Client: The target is a toxin from Alphaproteobacteria, or possibly one domain of it: MAEFRLRPEADDDLASIWRWTLDRWSRNQADDYHDTLTAAMALLAEEPHRGQSAADIDEGLMRRTCNAHVIFYRLANHGIDVVRVLHAKMNWATHLKDDE

The starting minibinder, 77 residues long, is: GGLLMSAEELFRAAEEAAKKAEKVLREKGMSLKPVERLRRKLREAYAEEEVDEDAVMSMVMTLVFLRKLLREARAAR

Backbone model:
Amino acid sequence: MAEFRLRPEADDDLASIWRWTLDRWSRNQADDYHDTLTAAMALLAEEPHRGQSAADIDEGLMRRTCNAHVIFYRLANHGIDVVRVLHAKMNWATHLKDDE
Amino acid sequence: GGLLMSAEELFRAAEEAAKKAEKVLREKGMSLKPVERLRRKLREAYAEEEVDEDAVMSMVMTLVFLRKLLREARAAR
């Protein structure tokens, strides 16, 4: 079974996002958003091609936008290694379009 | 093309999501407090004279939570 594993920096990123969300909204919303991000990581572990190349940043790096954040990851024998989870400044406009 | 949504466009998108969530909540007799809280957050973020990146991120997350609320309200029995 393919797995995702968090590098220490990505783990810190998730904790920071959870705290940021908790400070501004509710615990349920912070927990739900955290679960949304980790569910996206689980899907990427099973289907790593769902992301895009981020080789412009570093060779072999992949990325996938999830709501307000971008998941950066690398392929690994176990599935994926999640390298960072960072603020999505440029892509949220595209994902926020009301199309249906 | 233009990948960045203006703060005004983002505000309007979040308001539309709030209206939809409110309508479904009313139809099902559910509390409006969750949508009211999210609208307050939206108004606070947008009221700044200069809508900085933190305010934009707050509005994006508010839209995310409003869309989730709408989905949950539609699924509730």
């Amino acid at each position: 079974m393919a797995e995702f594993r968090l590098r220490p920096e990505a783990d810190d990123d998730l904790a920071s996002i959870w705290r940021w969300t908790l400070d501004r909204w509710s615990r349920n919303q912070a927990d739900d958003y955290h679960d949304t991000l980790t569910a996206a990581m689980a899907l990427l572990a099973e289907e790593p091609h769902r992301g895009q190349s981020a080789a412009d940043i570093d060779e072999g790096l992949m990325r996938r936008t999830c709501n307000a954040h971008v998941i950066f990851y690398r392929l690994a024998n176990h599935g994926i290694d999640v390298v960072r989870v960072l603020h999505a400044k440029m892509n949220w406009a595209t994902h926020l379009k009301d199309d249906e | 093309g233009g990948l960045l949504m203006s703060a005004e466009e983002l505000f309007r998108a979040a308001e539309e999501a709030a209206k939809k969530a409110e309508k479904v909540l009313r139809e099902k007799g559910m509390s409006l407090k969750p949508v009211e809280r999210l609208r307050r957050k939206l108004r606070e973020a947008y009221a700044e004279e200069e809508v900085d990146e933190d305010a934009v991120m707050s509005m994006v997350m508010t839209l995310v939570f409003l869309r989730k609320l709408l989905r949950e309200a539609r699924a509730a029995r």

Where do they meet?

Consultant: The target offers helical Trp20, Thr21, Arg24, Gln29, Asp32 and Tyr33, strand residues Thr65, His69 and His87, and loop residues Trp25, Asn67, Ala68, Ala88, Lys89 and Met90. The binder engages mainly through helix 3. All structures and binding outcomes here come from computation, without any experiment. Each round mutates the best design so far, the template.

Client: What happens with p.Lys20Arg + p.Leu38Ile + p.Val64Ala + p.Phe65Leu?

Consultant: The set is predicted to be severely damaging, leaving no reliable placement. In helix 3, Phe65 lay against target Thr21, Trp25, Gln29 and Tyr33, and Val64 against target Asn67. Binder positions 20 and 38 had little or no contact. Shrinking both helix 3 side chains may remove needed packing, though neither is tested alone.

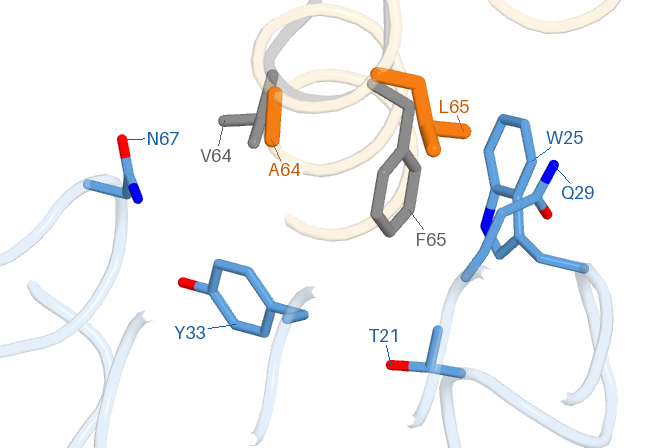
p.Phe65Leu and p.Val64Ala near target Trp25, Tyr33 and Asn67, with old side chains gray, new ones orange and target residues blue. Throughout, dashed lines are the polar contacts of just the one model drawn; some don't hold up in repeat predictions, and the text doesn't count them.

Client: And p.Arg37Lys + p.Glu53Tyr + p.Met61Ile + p.Arg67Glu?

Consultant: The modelled interaction gets far weaker, and the binder's position becomes uncertain. Met61 nestled among target Trp20, Trp25, Tyr33 and Ala68, Glu53 touched target Lys89, and neither binder arginine had a lasting contact. The old contacts don't reveal which mutation is responsible.

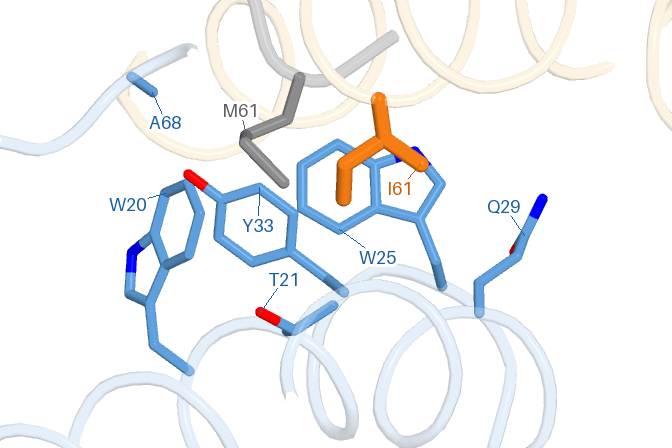
p.Met61Ile overlaid on the template's pose, beside target Trp20, Trp25 and Tyr33.

Client: What about p.Lys41Glu alone?

Consultant: It is predicted to be damaging, with no dependable docking. Lys41, in helix 2, hydrogen-bonded to the backbone of target Arg24 and rested on target Trp25. A carboxylate may be a poor neighbour for that backbone and aromatic ring.

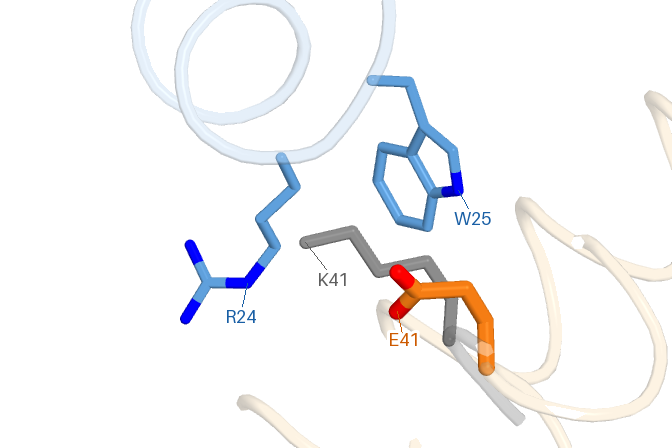
p.Lys41Glu with target Arg24 and Trp25.

Client: How does p.Ser58Glu fare?

Consultant: It is predicted to be tolerated. Ser58, in helix 3, touched target Trp25; glutamate also reaches target Trp20 and forms a salt bridge with Arg24. Binder Glu53 meanwhile leaves target Lys89. The extra contacts bring no net gain, so the template stays.

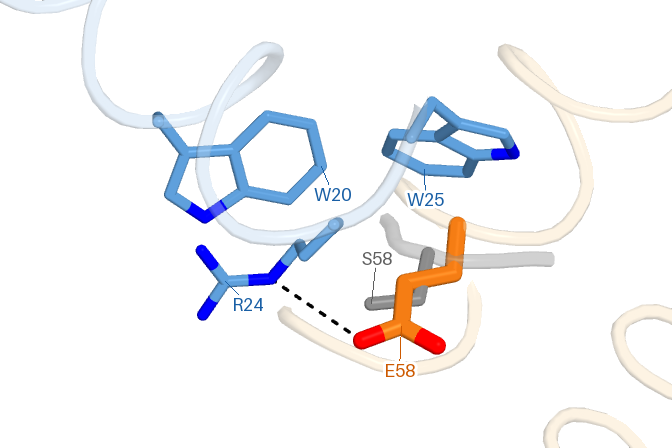
p.Ser58Glu with target Trp20, Arg24 and Trp25.

Client: What comes of p.Lys41Arg + p.Glu53Gln + p.Arg67Ala + p.Lys68Leu?

Consultant: The modelled interaction gets much weaker, with no trustworthy arrangement. Binder Lys41, Glu53 and Lys68 met target Arg24, Lys89 and Asp32 respectively, while Arg67 had no partner. Removing the charges beside Lys89 and Asp32 could matter, but the causes can't be separated.

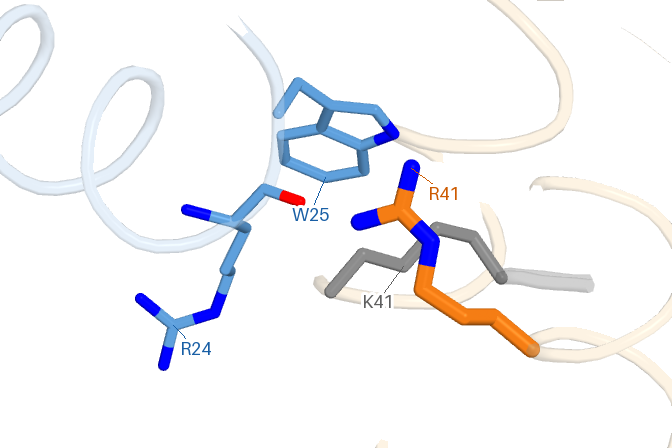
p.Lys41Arg overlaid on the template's pose, near target Arg24 and Trp25.

Client: And p.Asp54Glu?

Consultant: The modelled interaction is essentially unchanged, and the template stands. This helix 3 acid keeps its salt bridge with target Arg24, and the longer side chain adds packing and a hydrogen bond to target Trp20. Either length apparently serves.

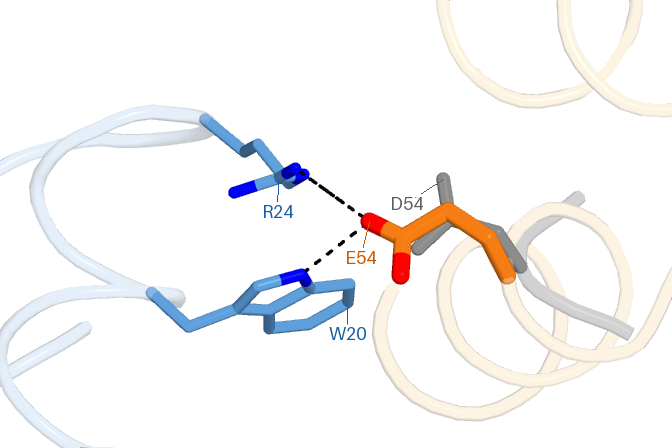
p.Asp54Glu with target Trp20 and Arg24.

Client: What does p.Gly1Asp do?

Consultant: It is predicted to be tolerated, without enough benefit to keep. Neither residue at the binder's loop tip holds on to the target. Binder Phe65 loses touch with target Tyr33, at no evident cost.

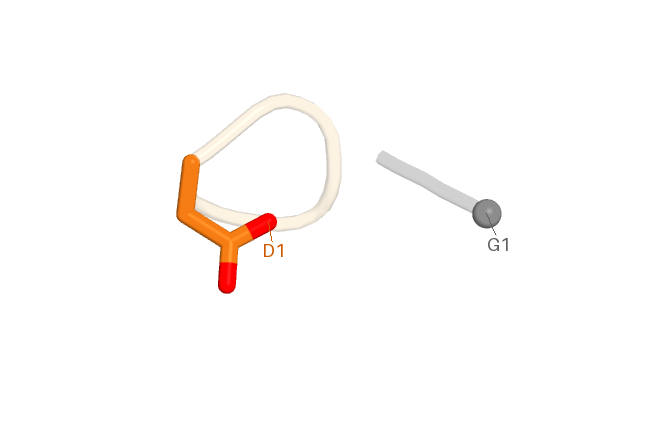
p.Gly1Asp, with the old binder overlaid on the new pose and no target residue near enough to draw.

Client: How about p.Met57Ala?

Consultant: This is predicted to be advantageous and becomes the template. In helix 3, Met57 touched target Trp20, Ala68 and His87; alanine keeps Trp20 and His87, and the binder shifts. Its Asp54 now hydrogen-bonds to target Trp20, Val56 meets target Met90, and Val60 meets target Asn67. Binder Glu72 also escapes the like charge of target Asp32. Methionine's bulk may have kept the helix from settling.

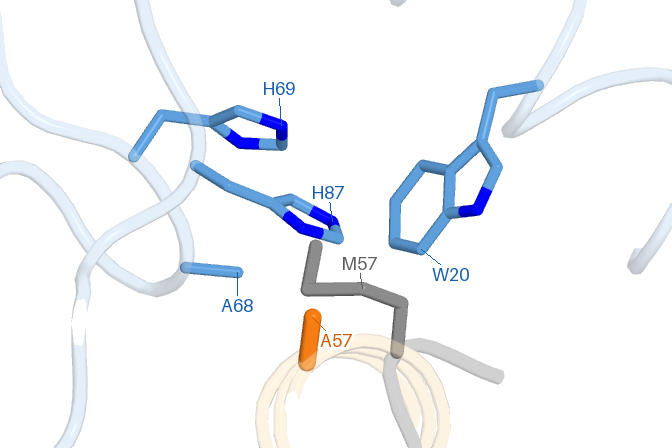
p.Met57Ala with target Trp20, Ala68 and His87.

Client: What is the effect of p.Phe65Gln?

Consultant: The modelled interaction gets drastically weaker, and no convincing complex emerges. In this template, Phe65 covered target Thr21, Trp25 and Gln29. Since this is a single mutation, the phenylalanine evidently matters, probably because a flexible polar amide cannot replace its broad ring against tryptophan.

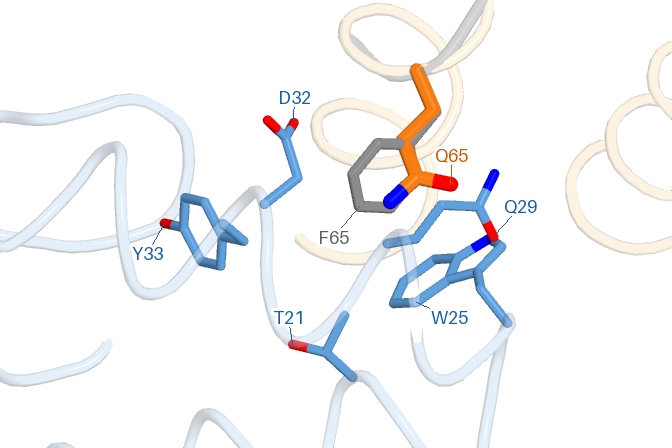
p.Phe65Gln overlaid on the template's pose, near target Thr21, Trp25 and Gln29.

Client: And p.Met5Ser + p.Asp54Asn + p.Val64Ala + p.Phe65Lys?

Consultant: Together they are predicted to be highly damaging, with no settled placement. They remove the charge paired with target Arg24, trim the side chain on target Asn67 and replace the ring on target Trp25; binder Met5 had no stable contact. Losing Phe65 might suffice, judging by the previous round.

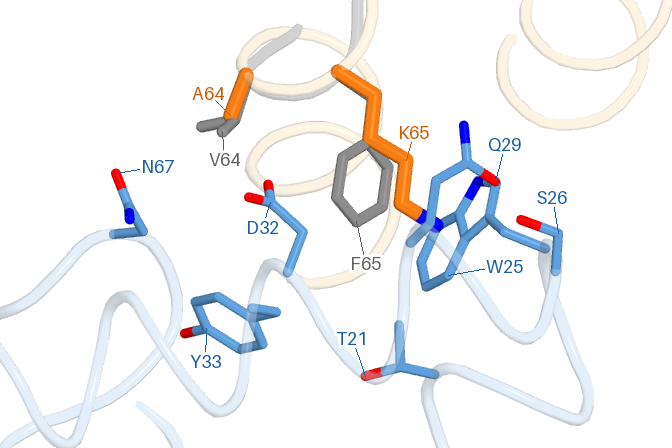
p.Phe65Lys and p.Val64Ala overlaid on the template's pose, near target Trp25, Gln29 and Asn67.

Client: What about p.Val56His?

Consultant: The modelled interaction gets stronger, so histidine joins the template. This helix 3 position trades target Met90 and Trp92 for Lys89, which binder Leu4 now touches too. Binder Lys41 and Thr62 lose contacts with target Trp25. The ring may suit the lysine's long aliphatic stem, though the contacts explain the gain only partly.

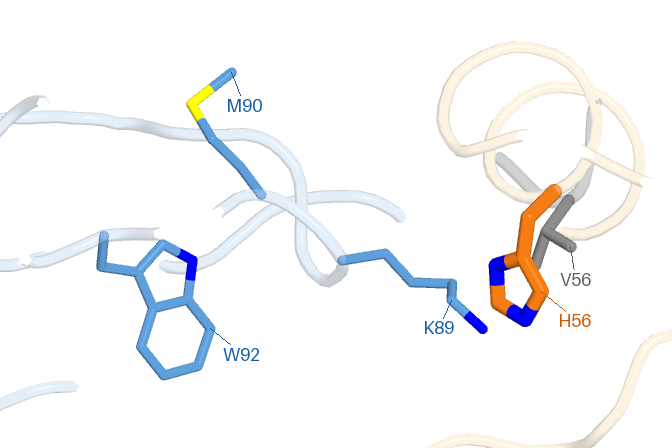
p.Val56His with target Lys89, Met90 and Trp92.

Client: How does p.Glu53Tyr do on its own?

Consultant: It is predicted to be tolerated, and the template remains. Tyrosine keeps the contact with target Lys89 and extends to Met90. Added surface may offset the lost negative charge.

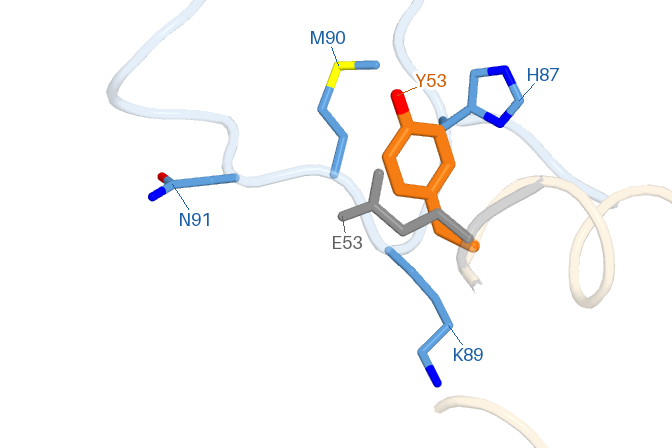
p.Glu53Tyr with target His87, Lys89 and Met90.

Client: And p.Leu3Tyr + p.Leu38Phe + p.Asp54Phe + p.Met61Gln?

Consultant: This combination is predicted to be very damaging. Phe54 lies on target Trp20 and His87 but forfeits aspartate's hydrogen bond to Trp20 and salt bridge with Arg24. Gln61 hydrogen-bonds to target Thr21 and Trp25 but leaves Ala68. Phe38 gains packing on target Trp25, while Tyr3 finds no partner. Losing the salt bridge and placing an amide among aromatic rings plausibly outweigh the additions.

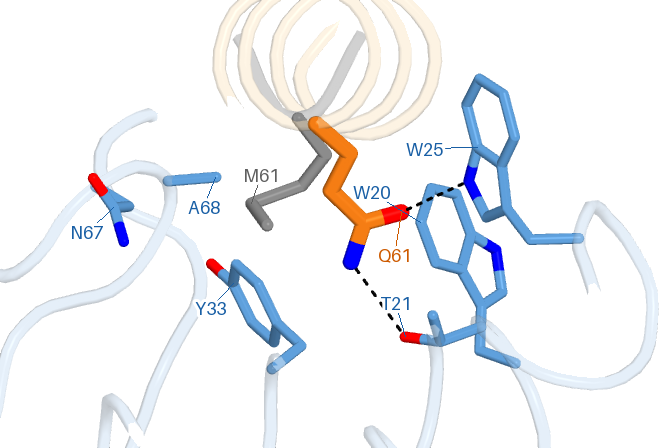
p.Met61Gln with target Trp20, Thr21, Trp25 and Tyr33.

Client: What happens with p.Gly1Asp + p.Leu3Ser + p.Glu53Tyr + p.Asp54Glu?

Consultant: The modelled interaction gets stronger, and all four enter the template. Ser3 makes a backbone hydrogen bond to target Lys89, replacing leucine's glancing contact with target Gln52, though binder Leu4 loosens from Lys89. Asp1 grazes target Thr65 and Asn67. Tyr53 spans target His87, Lys89 and Met90. Glu54 keeps aspartate's polar bonds and adds packing on target Trp20 and Arg24. Three of these mutations were neutral singly, so the gain may come from Ser3 or from their combination.

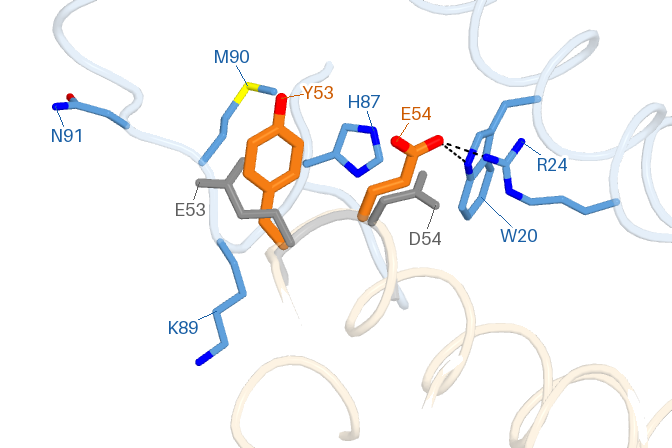
p.Glu53Tyr and p.Asp54Glu with target Trp20, Arg24, His87, Lys89 and Met90.

Client: What about p.Gly2Leu + p.Arg37Glu + p.Lys41Val + p.Met61Ile?

Consultant: The set is predicted to be advantageous and is carried forward. Val41 exchanges lysine's hydrogen bond to target Arg24 for packing on Trp25. Ile61 keeps methionine's partners, target Trp20, Trp25, Tyr33 and Ala68. Leu2 brushes target Asn67, and position 37 still has no partner. Binder Glu54 loses its hydrogen bond to target Trp20, and Phe65 leaves target Thr21. Compact hydrophobic side chains may fit well around Trp25, but no mutation earns individual credit. Ile61 also appeared in the damaging second round, so context matters.

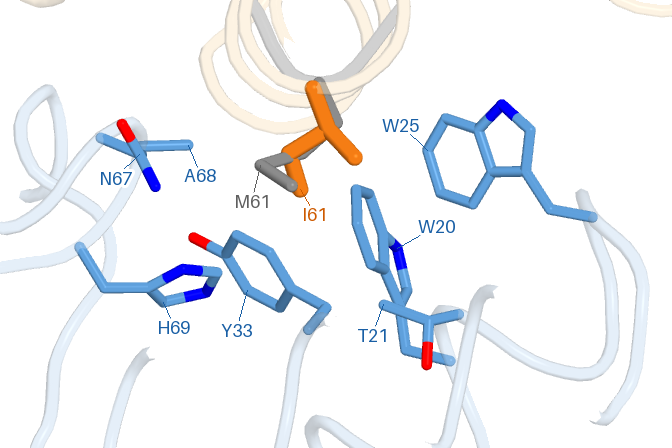
p.Met61Ile with target Trp20, Trp25, Tyr33 and Ala68.

Client: And p.Ser3Leu + p.Leu4Val + p.Ile61Leu + p.Lys68Arg?

Consultant: The modelled interaction gets weaker, so the template holds. Leu3 retains the backbone bond to target Lys89 and adds target Thr65 and Ala88, while Val4 gives up a faint touch on Lys89. Leu61 keeps isoleucine's partners, and Arg68 preserves the salt bridge with target Asp32. However, binder Val60 and Val64 come off target Asn67, and Glu54 comes off target Trp20. The helix may be seated less snugly.

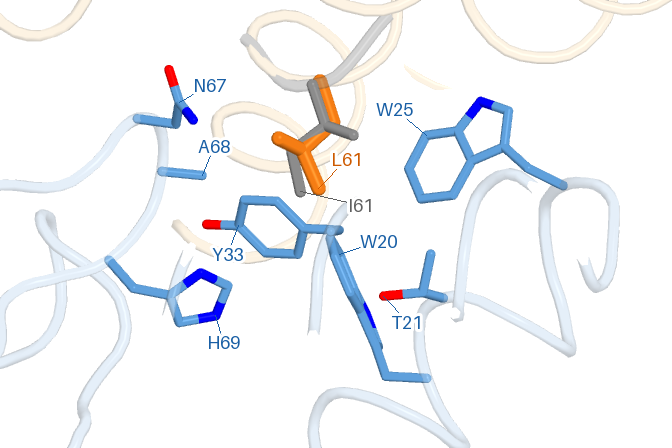
p.Ile61Leu with target Trp20, Trp25, Tyr33 and Ala68.

Client: What does p.Asp1Gly do?

Consultant: The reversion is predicted to be tolerated but is not adopted. Asp1 rested on target Thr65 and glycine makes no contact, suggesting that this touch contributes little.

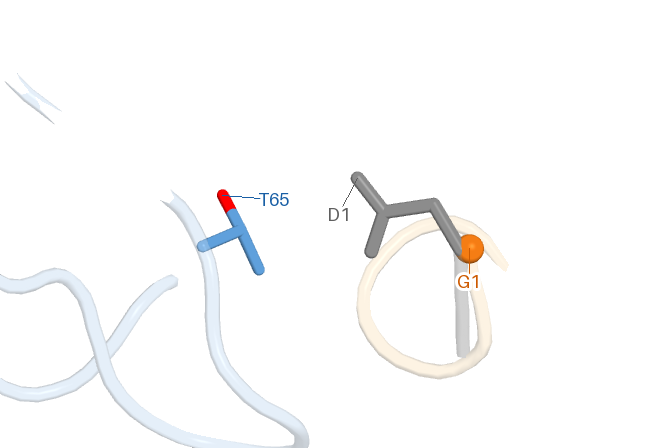
p.Asp1Gly with target Thr65.

Client: Which design comes out best?

Consultant: The template from round fifteen, with a confidently modelled interface and far stronger predicted binding than the starting design: DLSLMSAEELFRAAEEAAKKAEKVLREKGMSLKPVEELRRVLREAYAEEEVDYEAHASMVITLVFLRKLLREARAAR

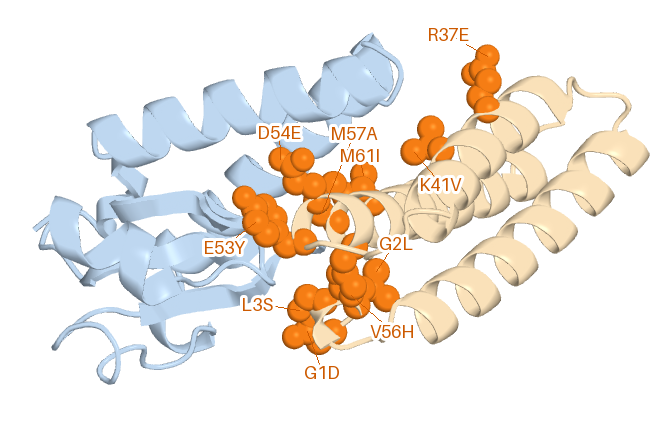
The final complex, with the target pale blue, the binder pale orange and side chains differing from the start as orange spheres.

Client: So what does this target want from a binder?

Consultant: The predictions favor a helix seated closely against target Trp20 and Trp25. That means a small residue at binder position 57, a hydrophobic one such as isoleucine at 61 and phenylalanine at 65. Val60 and Val64 cover target Asn67, while Val41, Ser58 and Thr62 surround target Trp25.

At the edges, the favored design has an acid at 54 for target Arg24 and a base at 68 for target Asp32. Beside target Lys89, it has histidine at 56 and a backbone hydrogen bond from position 3, with tyrosine or glutamate acceptable at 53.

The predictions argue against glutamine at 65, glutamate at 41 and methionine's bulk at 57. Less certainly, since these came only in groups, they discourage removing the acid at 54, making 61 polar or shrinking 64. Extra contacts alone often bring no predicted gain.